Client: The target is a DUF4325 domain-containing protein from Nostocales: MNRFIFPTAQSENTVTVCITDVLGDKFCVVCEDGKRVYEHIAAVFNAGKRVRLSFKNGEDITSAFLAEAFFRLYANYPEELVDTSLSIADVNSDDAADIECIIQDVKDFLKNPQRFRDAIVAVMGEDSL

The starting design is a 63-residue minibinder: SLEEREARLLRLRGKFEELLAGAQGRIEENGPSPADVDDAMFLTVLIALFNLMIDQTREAIAS

The predicted pose of the binder on its target:
Amino acid sequence: MNRFIFPTAQSENTVTVCITDVLGDKFCVVCEDGKRVYEHIAAVFNAGKRVRLSFKNGEDITSAFLAEAFFRLYANYPEELVDTSLSIADVNSDDAADIECIIQDVKDFLKNPQRFRDAIVAVMGEDSL
Amino acid sequence: SLEEREARLLRLRGKFEELLAGAQGRIEENGPSPADVDDAMFLTVLIALFNLMIDQTREAIAS
């Protein structure tokens, strides 16, 4: 399913979440911004509705913001539910490509937990757990 | 204890943040090599995992 082409005929079962309205700012820079966006999307999913996530008027969309929001979504909801219930709107083609790359990296990361463990082990020699 | 777990998670996140800053600095200085880009992306996602684990630990402490 192409999440970057959102049918305009979506019914009352779809809620538009505008990132600049959630954050009160044009800038989507820090990890905490991504967590706040996740929380708004999650509230809609928990109500059994779909989300149209709008980047309208947003600026400086960073990998940290995107990773934080999408990691929490895919970690807390079934992949198919996120893929079918979340669409992304009002992005240029460069930002859309960046978002898709991060979503794929998040999915791959969650499906291959050995990479998590390997990275943690590599740094544990400096700090005991 | 949950407090000890939180402290260890914060320390590990800090180490990954340092490694991410290193990869970003190499990209800025030398241009985006495939290896540095891959490292930066992997570390970015790994930090998101640690942020989630830290939040869950804090929530458990508060309950």
């Amino acid at each position: 399913m192409n999440r970057f082409i959102f049918p305009t005929a979506q019914s009352e079962n779809t809620v538009t979440v505008c990132i600049t309205d959630v954050l009160g700012d044009k800038f989507c820079v820090v990890c905490e911004d991504g967590k706040r966006v996740y929380e708004h999307i999650a509230a809609v999913f928990n109500a059994g509705k779909r989300v149209r996530l709008s980047f309208k008027n947003g600026e400086d969309i960073t990998s940290a913001f995107l990773a934080e929001a999408f990691f929490r979504l895919y970690a807390n909801y079934p992949e198919e539910l996120v893929d079918t219930s979340l669409s992304i709107a009002d992005v240029n083609s460069d930002d859309a490509a960046d978002i898709e790359c991060i979503i794929q990296d998040v999915k791959d990361f969650l499906k291959n937990p050995q990479r998590f463990r390997d990275a943690i082990v590599a740094v544990m020699g400096e700090d005991s757990l | 204890s949950l407090e000890e777990r939180e402290a260890r998670l914060l320390r590990l996140r800090g180490k990954f943040e340092e490694l991410l800053a290193g990869a970003q600095g190499r990209i800025e200085e030398n241009g985006p090599s495939p290896a540095d880009v891959d490292d930066a992306m992997f570390l970015t996602v790994l930090i998101a995992l640690f942020n989630l684990m830290i939040d869950q630990t804090r929530e458990a402490i508060a309950s």

Where does it sit?

Consultant: On a largely helical surface. The binder's second helix lies across target Phe71 and Phe109, while its first helix meets target Ala119, Ile120 and Val123. The site also includes the charged target residues Lys35, Glu68, Arg72, Asp105 and Arg115. All structures and outcomes here come from computation, with no experimental measurement.

Client: The first trial is L46A, in the second helix, where Leu46 rests against target Phe109. How does it compare with the start?

Consultant: It outperforms it in silico by a wide margin and becomes the reference, the design on which further mutations are made. Ala46 touches target Phe109 and Phe116. Binder Phe16 also reaches target Phe116, and binder Asp38 and Asp39 form salt bridges with target Arg115, although contacts with target Asp127 are lost, as is that between binder Phe50 and target Ile120. The smaller side chain probably lets the helix settle closer to the aromatic rings.

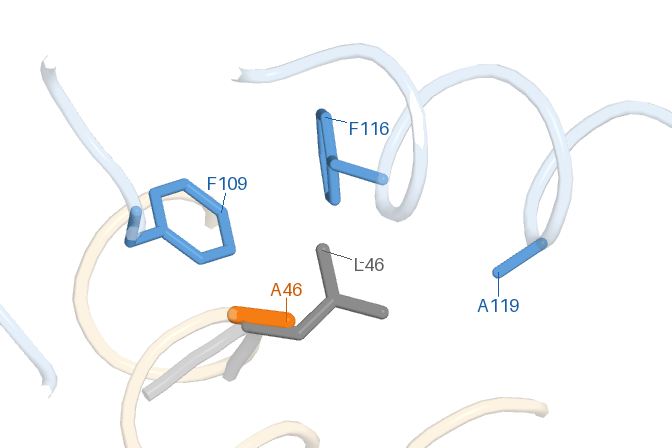
L46A beside target Phe109, Phe116 and Ala119, with the old side chain gray, the new one orange and target residues blue. These views use one predicted model apiece and draw its polar contacts as dashes; some don't hold up in repeat predictions, and the text doesn't count them.

Client: What about F42E? Binder Phe42, a turn away, lies against target Phe109, Arg115, Phe116 and Ala119.

Consultant: Predicted binding is greatly reduced. Glu42 pairs with target Arg115 but gives up the ring's packing, and binder Asp38 loses its own bridge to that arginine. A charge pair seems a poor substitute for broad hydrophobic contact. Phe42 stays.

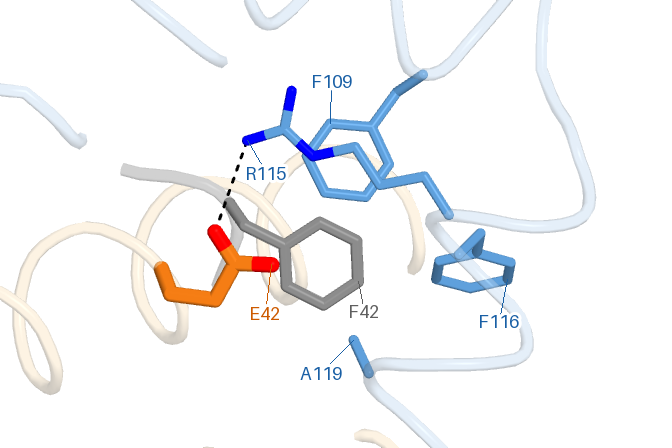
F42E with target Phe109, Arg115, Phe116 and Ala119.

Client: In the first helix, Phe16 contacts target Phe116, Ala119, Ile120 and Val123. How does F16I fare?

Consultant: It badly underperforms the reference in silico. Ile16 makes no consistent contact with the target, and binder Asp38 and Asp39 both lose their bridges to target Arg115. Isoleucine is hydrophobic too, but it apparently lacks the reach and flat face needed to cover this patch.

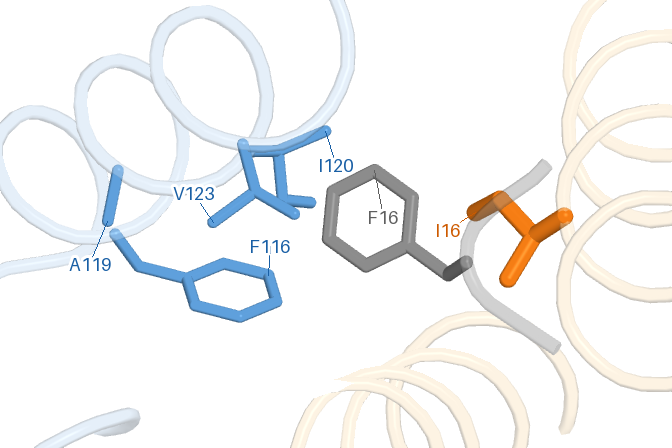
F16I with target Phe116, Ala119, Ile120 and Val123.

Client: And A46V, replacing the alanine that touches target Phe109 and Phe116?

Consultant: Predicted binding is sharply reduced, so Ala46 remains. The variant cannot be placed reliably on the target, which leaves no contacts to interpret. Since leucine also trails alanine, the likely explanation is that there is too little room for a larger side chain.

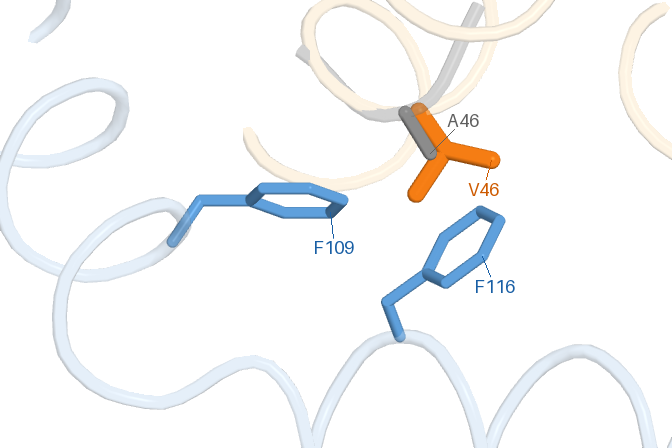
A46V with target Phe109 and Phe116.

Client: D39E lengthens an acidic side chain in the second helix, where Asp39 forms a salt bridge with target Arg115. What happens?

Consultant: Predicted binding is essentially unchanged, and the reference keeps Asp39. Glu39 only grazes the arginine. That bridge may matter little, perhaps because binder Asp38 engages the same partner.

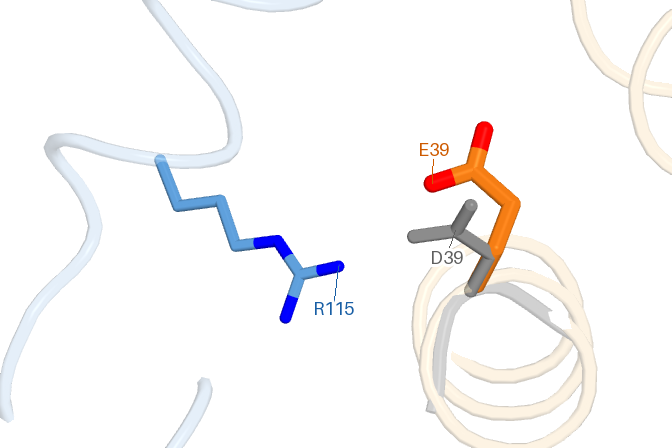
D39E with target Arg115.

Client: How about L12V? Leu12, in the first helix, leans on target Met124.

Consultant: It underperforms in silico and is set aside. Val12 still touches target Met124, so the contacts do not explain the drop. The shorter side chain may simply fill the space less well.

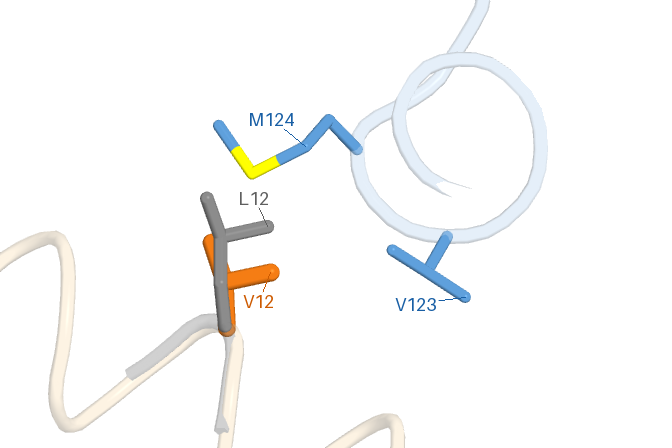
L12V with target Val123 and Met124.

Client: Ala48, in the second helix, sits against target Ala67, Glu68 and Phe71. What does A48Y do?

Consultant: It falls far short of the reference in silico, and no dependable binding arrangement emerges. Alanine often suits places where two helices approach closely, and a tyrosine ring here would probably collide with the target.

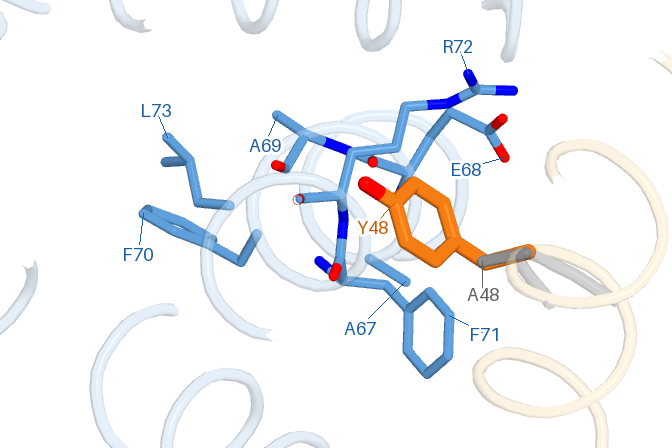
A48Y laid onto the earlier design's pose, with target residues including Ala67, Glu68, Phe71 and Arg72.

Client: And F50R, on the same helix, where Phe50 touches target Phe116?

Consultant: Predicted binding is reduced by a large amount, so Phe50 is retained. The modelled complex is too uncertain to read. Plausibly, exchanging an aromatic ring for a charge disturbs the hydrophobic interface or the binder's own packing.

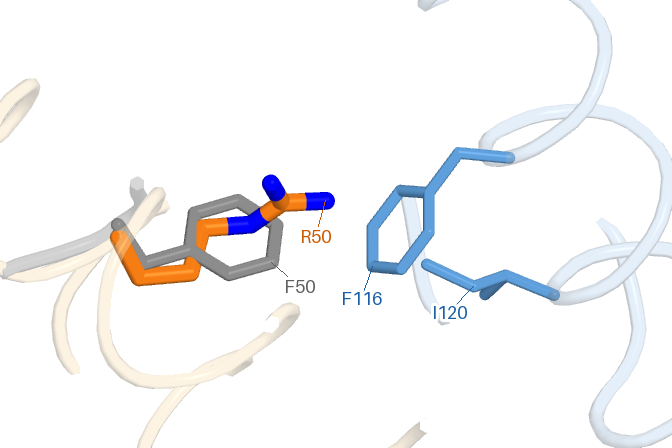
F50R with target Phe116 and Ile120.

Client: K15S shortens a first-helix lysine that lies against target Val123. What is the result?

Consultant: The two designs are about level in silico, and Lys15 stays. Ser15 hardly reaches target Val123, while binder Phe50 picks up target Ile120. The lysine's contact appears to contribute little, or its loss is offset.

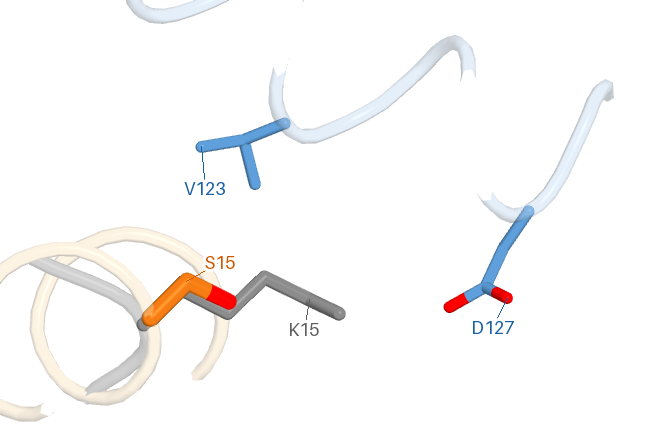
K15S with target Val123 and Asp127.

Client: Met41, in the second helix, contacts target Ile102 and Asp105. How does M41R compare?

Consultant: Predicted binding is improved, making L46A/M41R the reference. Arg41 no longer packs against target Ile102, but it stays against Asp105 and adds a salt bridge to it. Binder Val45 also meets that aspartate, binder Lys15 reaches target Asp127, and binder Phe50 meets target Ile120. The likely benefit is a long side chain whose charge complements its acidic neighbor.

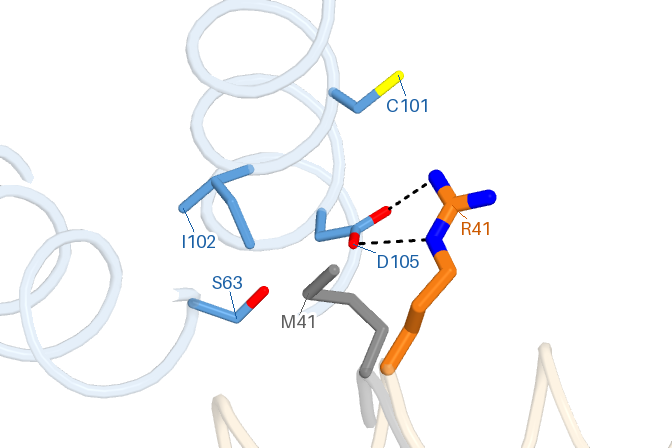
M41R with target Ser63, Cys101, Ile102 and Asp105.

Client: Farther along that helix, Met53 touches target Phe116. What about M53L?

Consultant: Predicted binding stays about the same, and the mutation is not carried forward. Leu53 has no persistent partner on the target, and binder Leu12 loses touch with target Ile120. This suggests that the methionine's contact is dispensable.

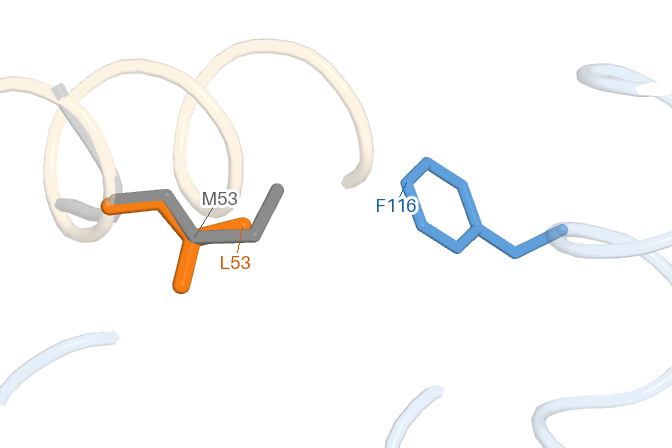
M53L with target Phe116.

Client: L19V alters a first-helix leucine that only brushes target Val123. How does it do?

Consultant: It roughly matches the reference in silico, so Leu19 remains. Val19 is similarly marginal to the interface, which probably explains the tolerance. Binder Phe50 loses its contact with target Ile120 at no evident cost.

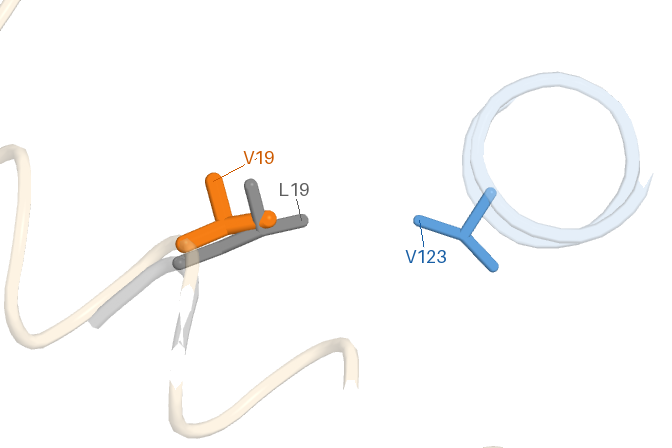
L19V with target Val123.

Client: Leu49, in the second helix, sits among target Phe71, Phe109 and Phe116. What does L49K give?

Consultant: It outperforms the reference in silico, and L46A/M41R/L49K takes over. Lys49 touches the same rings. Elsewhere, binder Lys15 loses target Asp127, binder Val45 loses target Phe71, and binder Asp39 loses its bridge to target Arg115, so the contacts alone do not account for the gain. One possibility is that lysine's hydrocarbon stem preserves the packing while its charged tip interacts with an aromatic face, a cation–pi interaction.

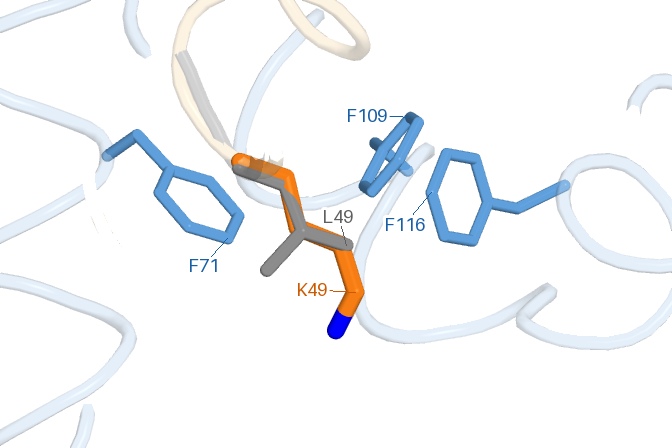
L49K with target Phe71, Phe109 and Phe116.

Client: Binder Lys15 now rests on target Val123 and Met124. What happens with K15A?

Consultant: There is no appreciable change in predicted binding, and the reference stands. Ala15 makes only glancing contact with target Val123, and binder Val45 regains target Phe71. Together with the serine variant, this suggests that position 15 needs neither length nor charge.

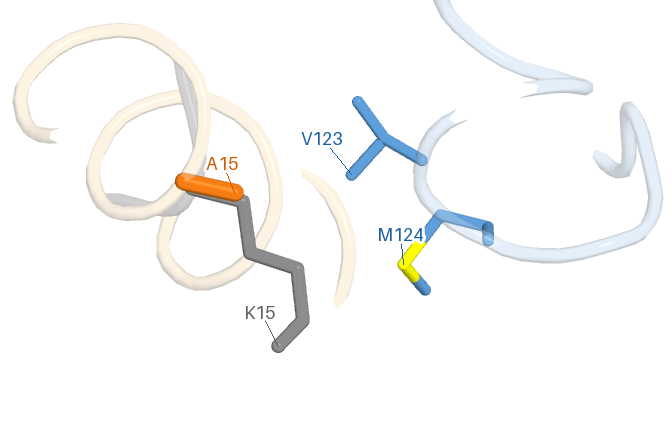
K15A with target Val123 and Met124.

Client: And A46K? Binder Ala46 still lies against target Phe109 and Phe116.

Consultant: It underperforms heavily in silico and is dropped. Lys46 keeps target Phe109 but loses Phe116. Binder Leu12, Phe16 and Asp38 also part from target Ile120, Ala119 and Arg115, respectively. As with leucine and valine, extra bulk probably prevents a close fit, and the charge may add a penalty.

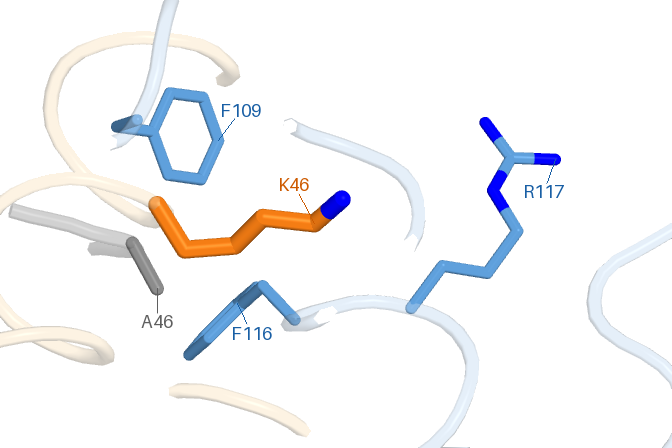
A46K with target Phe109, Phe116 and Arg117.

Client: R5Y falls near the start of the first helix, where Arg5 just skims target Leu129. What is its effect?

Consultant: Predicted binding is effectively unchanged, and Arg5 is kept. Tyr5 forms no lasting contact with the target, so the position seems too peripheral to matter much.

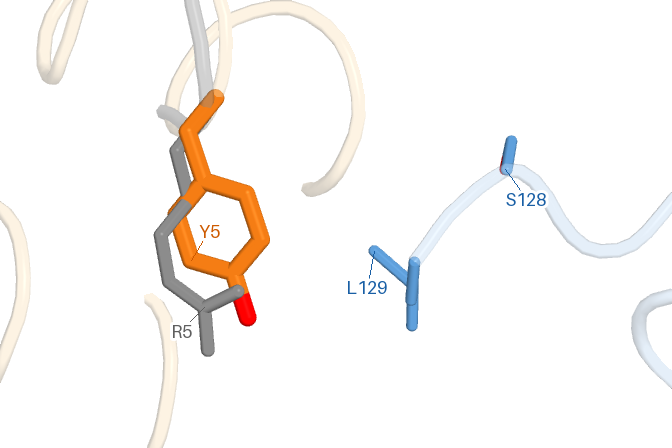
R5Y with target Ser128 and Leu129.

Client: Which design ranks highest overall?

Consultant: L46A/M41R/L49K, which far outperforms the start in silico and has a confidently predicted interface. Its sequence is: SLEEREARLLRLRGKFEELLAGAQGRIEENGPSPADVDDARFLTVAIAKFNLMIDQTREAIAS

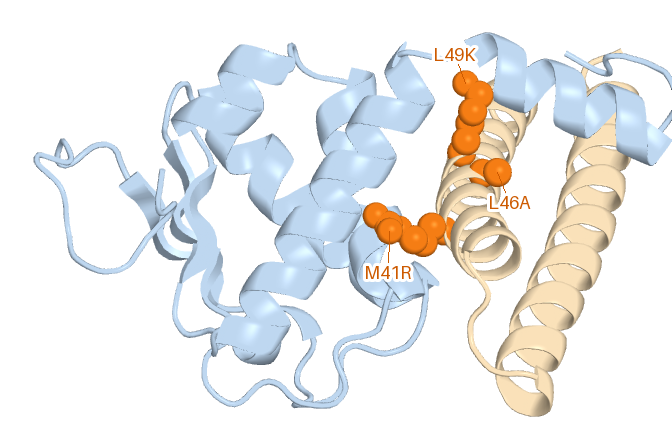
The whole final complex, with the target pale blue, the binder pale orange and the side chains of L46A/M41R/L49K as orange spheres.

Client: What does this target want from a binder?

Consultant: The predictions favor a close fit over target Phe71, Phe109 and Phe116 and the hydrophobic surface from Ala119 to Met124. On the binder, that means aromatic rings at 16, 42 and 50, leucine over valine at 12, and small alanines at 46 and 48, where space appears tight.

They also favor positive charge in particular places: binder Arg41 opposite target Asp105, and binder Lys49 among the target's rings. In the model, binder Asp38 pairs with target Arg115, binder Asn51 hydrogen-bonds to target Glu68, binder Asp55 bridges target Lys35 and Arg72, and binder Val45 and Leu52 add packing, though no trial tests these positions. Binder positions 5, 15, 19, 39 and 53 tolerate the substitutions tried.

For predicted binding, the things to avoid are added bulk at 46 or 48, smaller branched side chains at 12 or 16, and trading the ring at 42 or 50 for a charge, even one that offers a salt bridge.